Designing a minibinder against a Hymenobacter T9SS type A sorting domain-containing protein

Target sequence: MQLELTGLKAQGPVKVDVVNTLGQVVLQAKAPVRQGAVAETLDLSSLPTGIYSVRVHAQEGTVVKRLVKE

Starting binder sequence: SSYEELFEAVIERVRRGDPELEETFRTIIDHFRANGERRDARRYERLLRELFRAARTDVAAARRALRELVRFLVELGLEPPD

All structures and binding effects here were computed, and only experiments could confirm them.

Design 1. L78A was predicted to impair binding severely relative to the starting binder, which served as the template until a design bettered it. The binder's Leu78 had packed against the target's Ile51 and shared a backbone hydrogen bond with it. With alanine, no reliable complex emerged, suggesting that the large hydrophobic side chain anchored this loop.

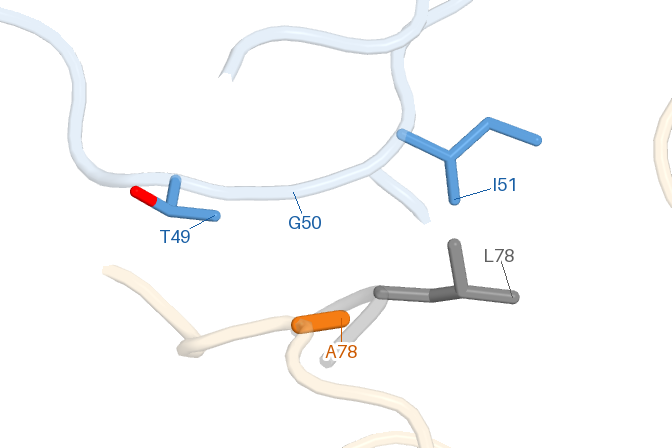
L78A overlaid on the template's pose near target Thr49, Gly50 and Ile51, with the old side chain gray, the new one orange and target residues blue. Only one of the repeated predictions is pictured each time, with dashes for its possible hydrogen bonds; some don't hold up in repeat predictions, and the text doesn't count them.

Design 2. R15A was also predicted to impair binding greatly, leaving the binder's placement uncertain. Its Arg15, in helix 1, had made no consistent contact with the target, so the interface offered no explanation.

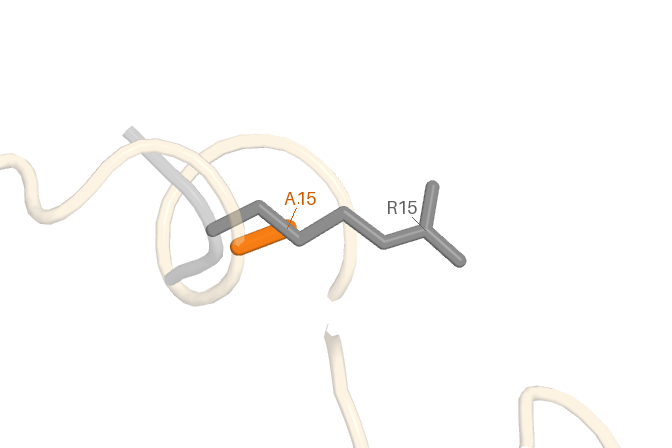
R15A overlaid on the template's pose, with no target residue close enough to draw.

Design 3. I28T + A34D was predicted to improve binding and became the template. In binder helix 2, Thr28 only grazed the target's Thr21, against which isoleucine had packed. Asp34 formed a salt bridge with the target's Arg66, which alanine had hardly reached. The charge pairing plausibly helped, although neither edit was tested alone.

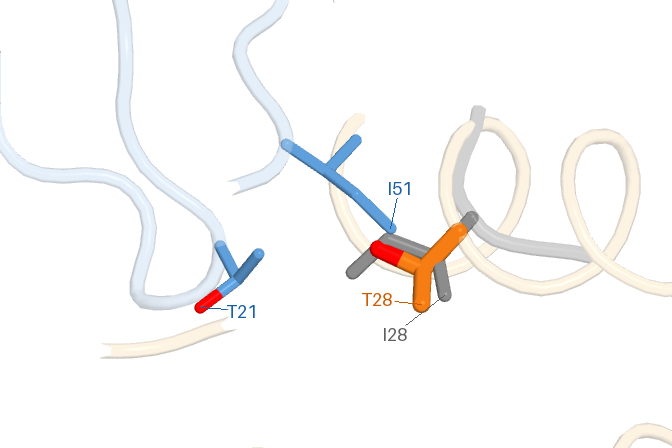
I28T beside target Thr21 and Ile51.

Design 4. E20D + L66M was predicted to impair binding sharply. The binder's shorter Asp20 made a backbone hydrogen bond with the target's Arg55 in place of glutamate's packing. In helix 4, Met66 lost leucine's faint contact with target Leu22, while binder His31 stopped packing against target Arg66. Either edit could have been responsible.

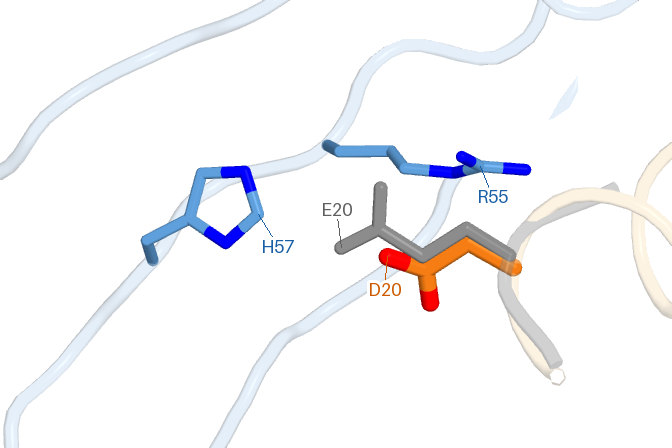
E20D beside target Arg55 and His57.

Design 5. With E79L, binding was predicted to improve, and this design became the template. The binder's Glu79 had hydrogen-bonded to the target's Thr21, whereas leucine lay against target Asn20 and Leu22. Binder Tyr3 also gained contact with Leu22. Covering this hydrophobic side chain was apparently worth more than the lost hydrogen bond.

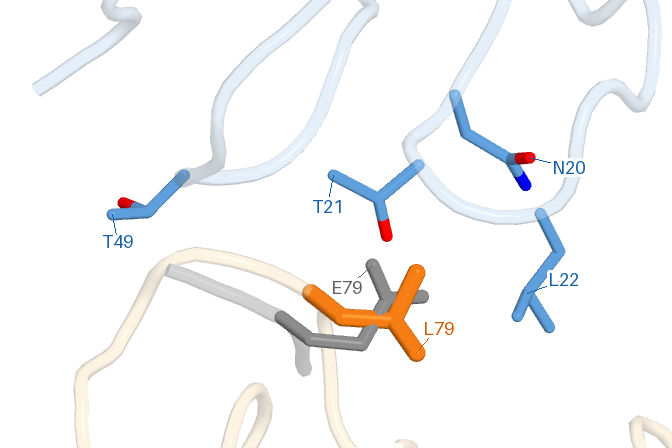
E79L among target Asn20, Thr21, Leu22 and Thr49.

Design 6. D30I + H31I was predicted to impair binding heavily. Binder Ile30 packed against target Arg66, replacing a backbone hydrogen bond, and Ile31 added target Val68 to histidine's contacts with Ile51 and Arg66. However, the hydrogen bonds from binder Thr27 to target Ser53 and binder Leu78 to target Ile51 disappeared. The extra hydrophobic contact may have come at the expense of the overall fit.

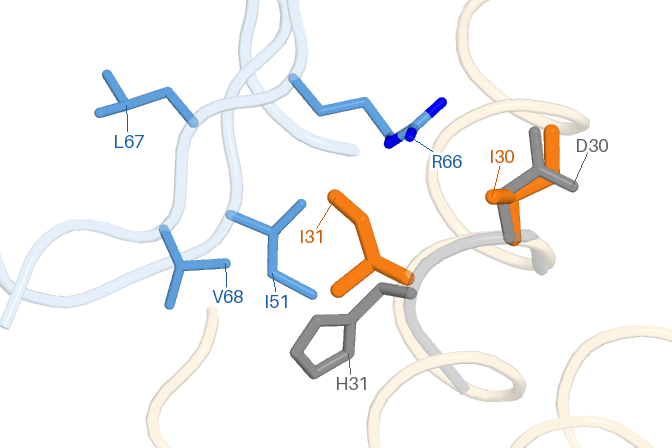
D30I + H31I near target Ile51, Arg66, Leu67 and Val68.

Design 7. E20A + D34I was predicted to impair binding. Binder Ala20 kept the backbone hydrogen bond with target Arg55 but lost the packing, and Ile34 gave up the salt bridge with target Arg66. Removing acidic groups beside both arginines was a likely cause, though the edits' shares could not be separated.

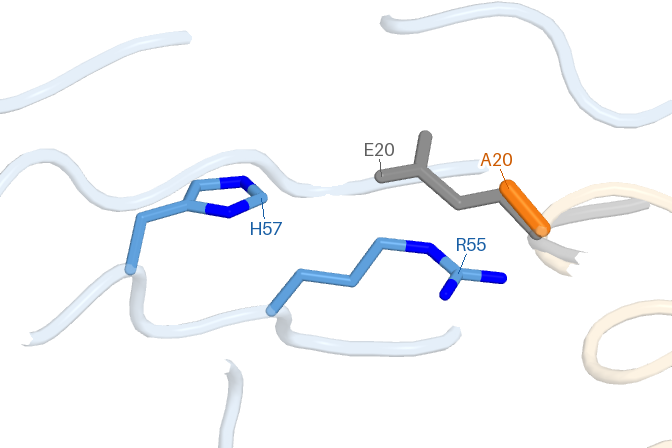
E20A beside target Arg55 and His57.

Design 8. T24V left predicted binding essentially unchanged, and the template stayed. Valine resembles threonine in shape, and at this binder position it still rested on the target's Thr21. Lacking a hydroxyl, it lost the hydrogen bond to target Arg55, apparently at little cost.

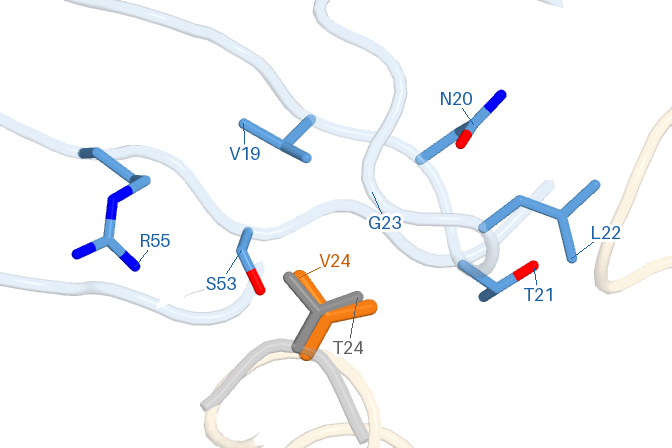
T24V near target Thr21, Gly23, Ser53 and Arg55.

Design 9. T27V + L73V was predicted to improve binding and became the template. Binder Val27 retained threonine's packing against target Ile51 and Arg66 but lost its hydrogen bond to Ser53. In helix 4, Val73 only brushed target Thr21, as leucine had. A nonpolar side chain may have suited the surface beside Ile51, but the contacts did not reveal which edit helped.

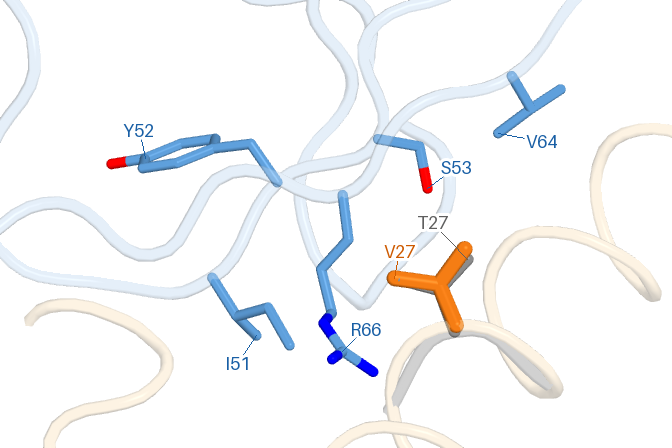
T27V near target Ile51, Ser53, Val64 and Arg66.

Design 10. For T24V + P80A, the prediction was impaired binding. Binder Val24 exchanged the hydrogen bond to target Arg55 for packing against Val19, and Ala80 still lay against target Pro48. Binder Tyr3 lost contact with target Leu22. Proline restricts backbone motion, so its removal may have loosened the binder's terminal loop.

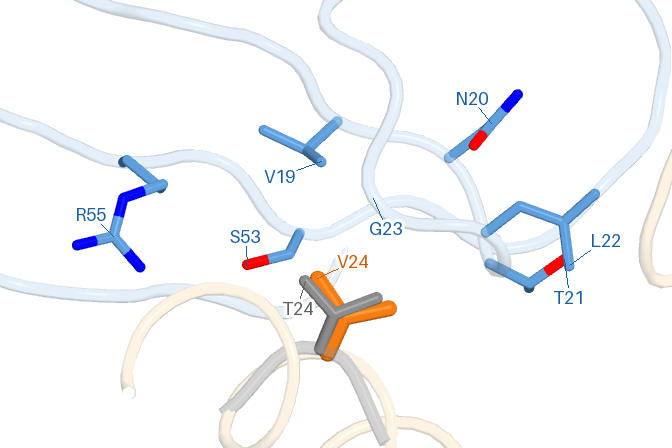
T24V near target Val19, Thr21, Ser53 and Arg55.

Design 11. T24V alone, on the current template, was predicted to leave binding about the same and was not kept. Valine again contacted target Val19 and Thr21, while binder Glu20 and Glu23 formed salt bridges with target Arg55, perhaps compensating for the missing hydroxyl. This comparison pointed to P80A as the damaging edit in design 10.

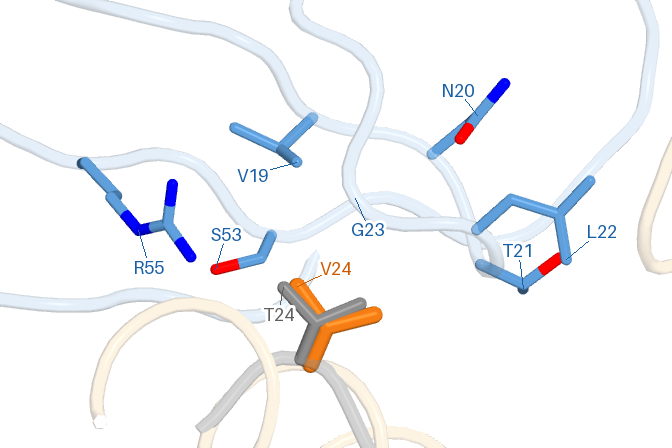
T24V with target Val19, Thr21, Gly23 and Arg55.

Design 12. L48R + L78A was predicted to impair binding greatly. Binder position 48, in helix 3, made no lasting target contact with either side chain. Ala78 hydrogen-bonded through its backbone to target Thr49 instead of Ile51, and both it and binder Val27 lost their packing against Ile51. This echoed design 1, although L48R may have added to the damage.

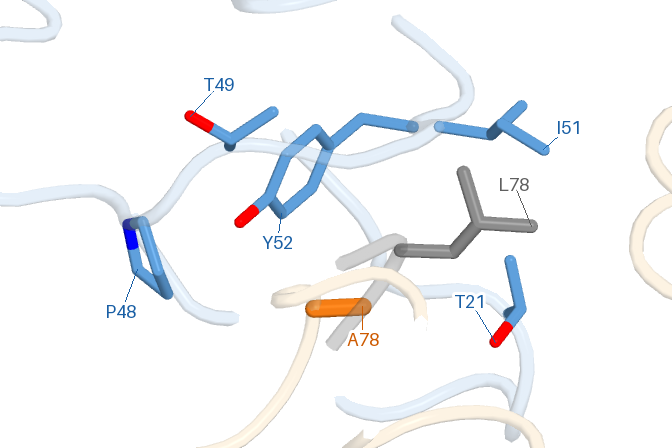
L78A, with the template overlaid on the new pose, near target Pro48, Thr49, Ile51 and Tyr52.

Design 13. G77S + P80E was predicted to impair binding severely, and no dependable pose was found. The binder's Gly77 had skimmed target Thr49 and Gly50, while its Pro80 had rested on target Pro48. Glycine permits unusual backbone angles and proline limits them, so either replacement might have reshaped the loop carrying Leu78.

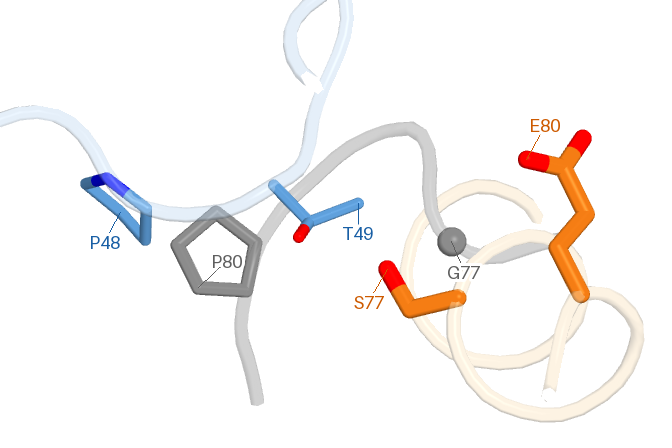
G77S + P80E overlaid on the template's pose near target Pro48 and Thr49.

Design 14. E37D made no appreciable difference to predicted binding and was not carried forward. The edit preserved the charge of a binder loop residue that had no regular contact with the target before or after.

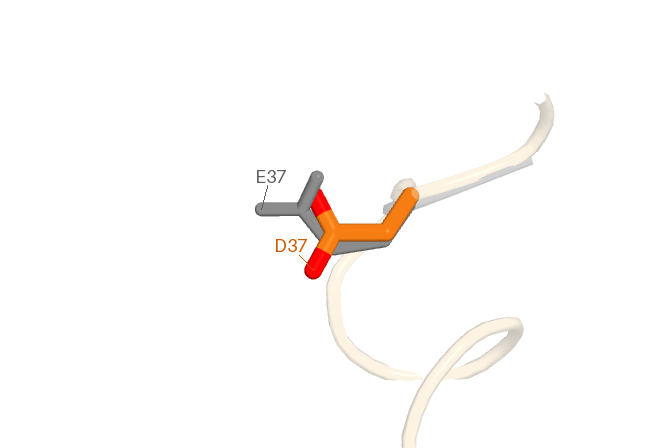
E37D, with no target residue close enough to draw.

Design 15. R13M + G77H was predicted to impair binding drastically, with no trustworthy model of the complex. The binder's Arg13 had hydrogen-bonded to the backbone of target Gly23, which methionine's side chain cannot do. Histidine also added bulk at binder position 77, so the cause remained ambiguous.

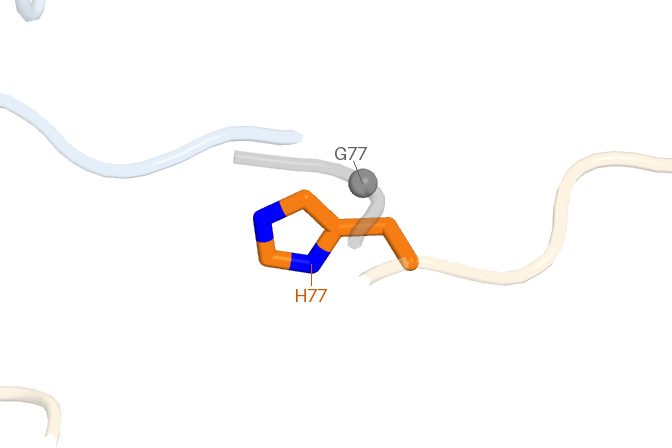
G77H overlaid on the template's pose, with no target residue close enough to draw.

Design 16. A large impairment of binding was predicted for L69W + L78G. In binder helix 4, Trp69 packed against target Thr21 and Leu22, where leucine had only grazed Leu22. Gly78 lost its hold on target Ile51, and its backbone bond shifted to Thr49. Binder Pro80 also left target Pro48. Whatever tryptophan contributed, the result fitted a need for Leu78.

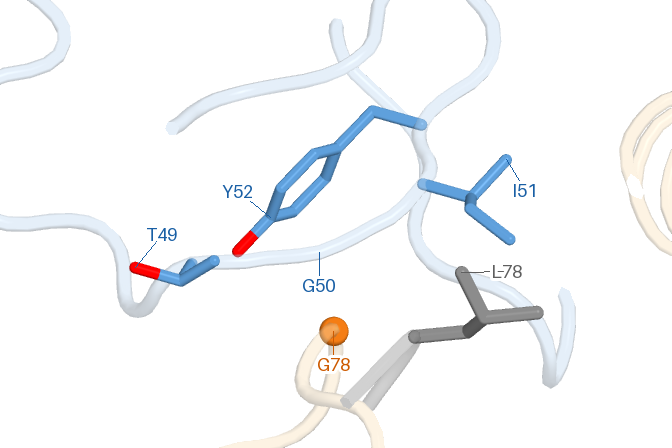
L78G near target Thr49, Gly50, Ile51 and Tyr52.

Design 17. Y3F + G77A was predicted to impair binding strongly and gave no reliable pose. The binder's Tyr3 had packed against target Leu22, and phenylalanine removed only its hydroxyl. Every replacement of binder Gly77 had now fared badly, suggesting that the loop needed glycine, although each had come with another edit.

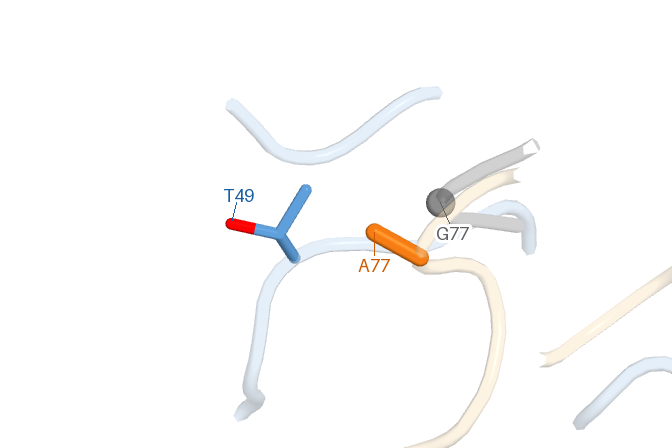
G77A overlaid on the template's pose near target Thr49.

Design 18. T24L + V27N was predicted to impair binding. Binder Leu24 gained packing against target Val19 but lost the hydrogen bond to Arg55. Asn27 hydrogen-bonded to the backbone of target Tyr52 but no longer packed against Ile51. Binder Arg13 also lost its bond to target Gly23 and approached the similarly charged Arg55. Lost packing and charge repulsion were both plausible causes.

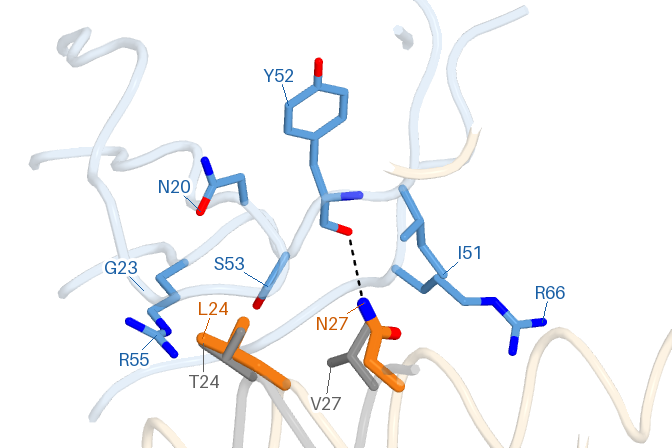
T24L + V27N near target Ile51, Tyr52, Ser53, Arg55 and Arg66.

Design 9 was the best overall. It carried T27V + I28T + A34D + L73V + E79L, had a confidently modelled interface and was predicted to bind far better than the starting binder.

Final binder sequence: SSYEELFEAVIERVRRGDPELEETFRVTIDHFRDNGERRDARRYERLLRELFRAARTDVAAARRALRELVRFVVELGLLPPD

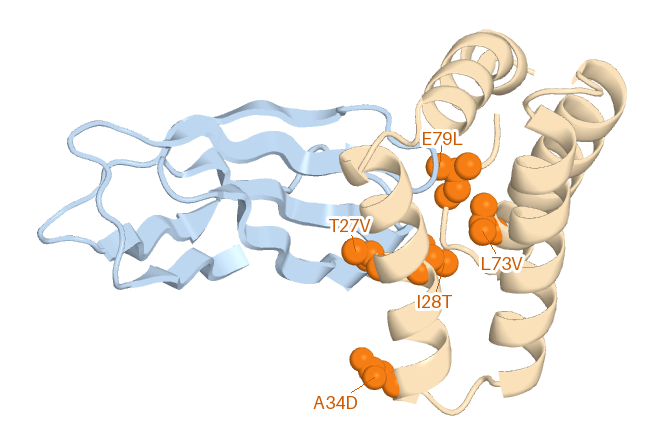
The final complex, with the target pale blue, the binder pale orange and side chains that differ from the start as orange spheres.

The predictions favored a binder that covered the target's Ile51 and Leu22 with nonpolar groups. Binder Leu78 had the clearest support, combining packing with a backbone hydrogen bond at Ile51, alongside Val27 and His31. Leu79 suited the Leu22 patch better than glutamate did, and binder Tyr3 and Val70 covered it too.

Polar partners appeared favored elsewhere: binder Asp34 and Asp30 near target Arg66, Glu20 beside target Arg55, and Arg13 at the backbone of target Gly23, though these were only tested in paired edits. Binder position 24 accepted either threonine or valine.

The predictions argued against shrinking binder Leu78, replacing its loop neighbors Gly77 and Pro80, or swapping the acidic residues near the target's arginines for hydrophobic ones. They also favored keeping binder Arg15, even though it made no consistent contact with the target.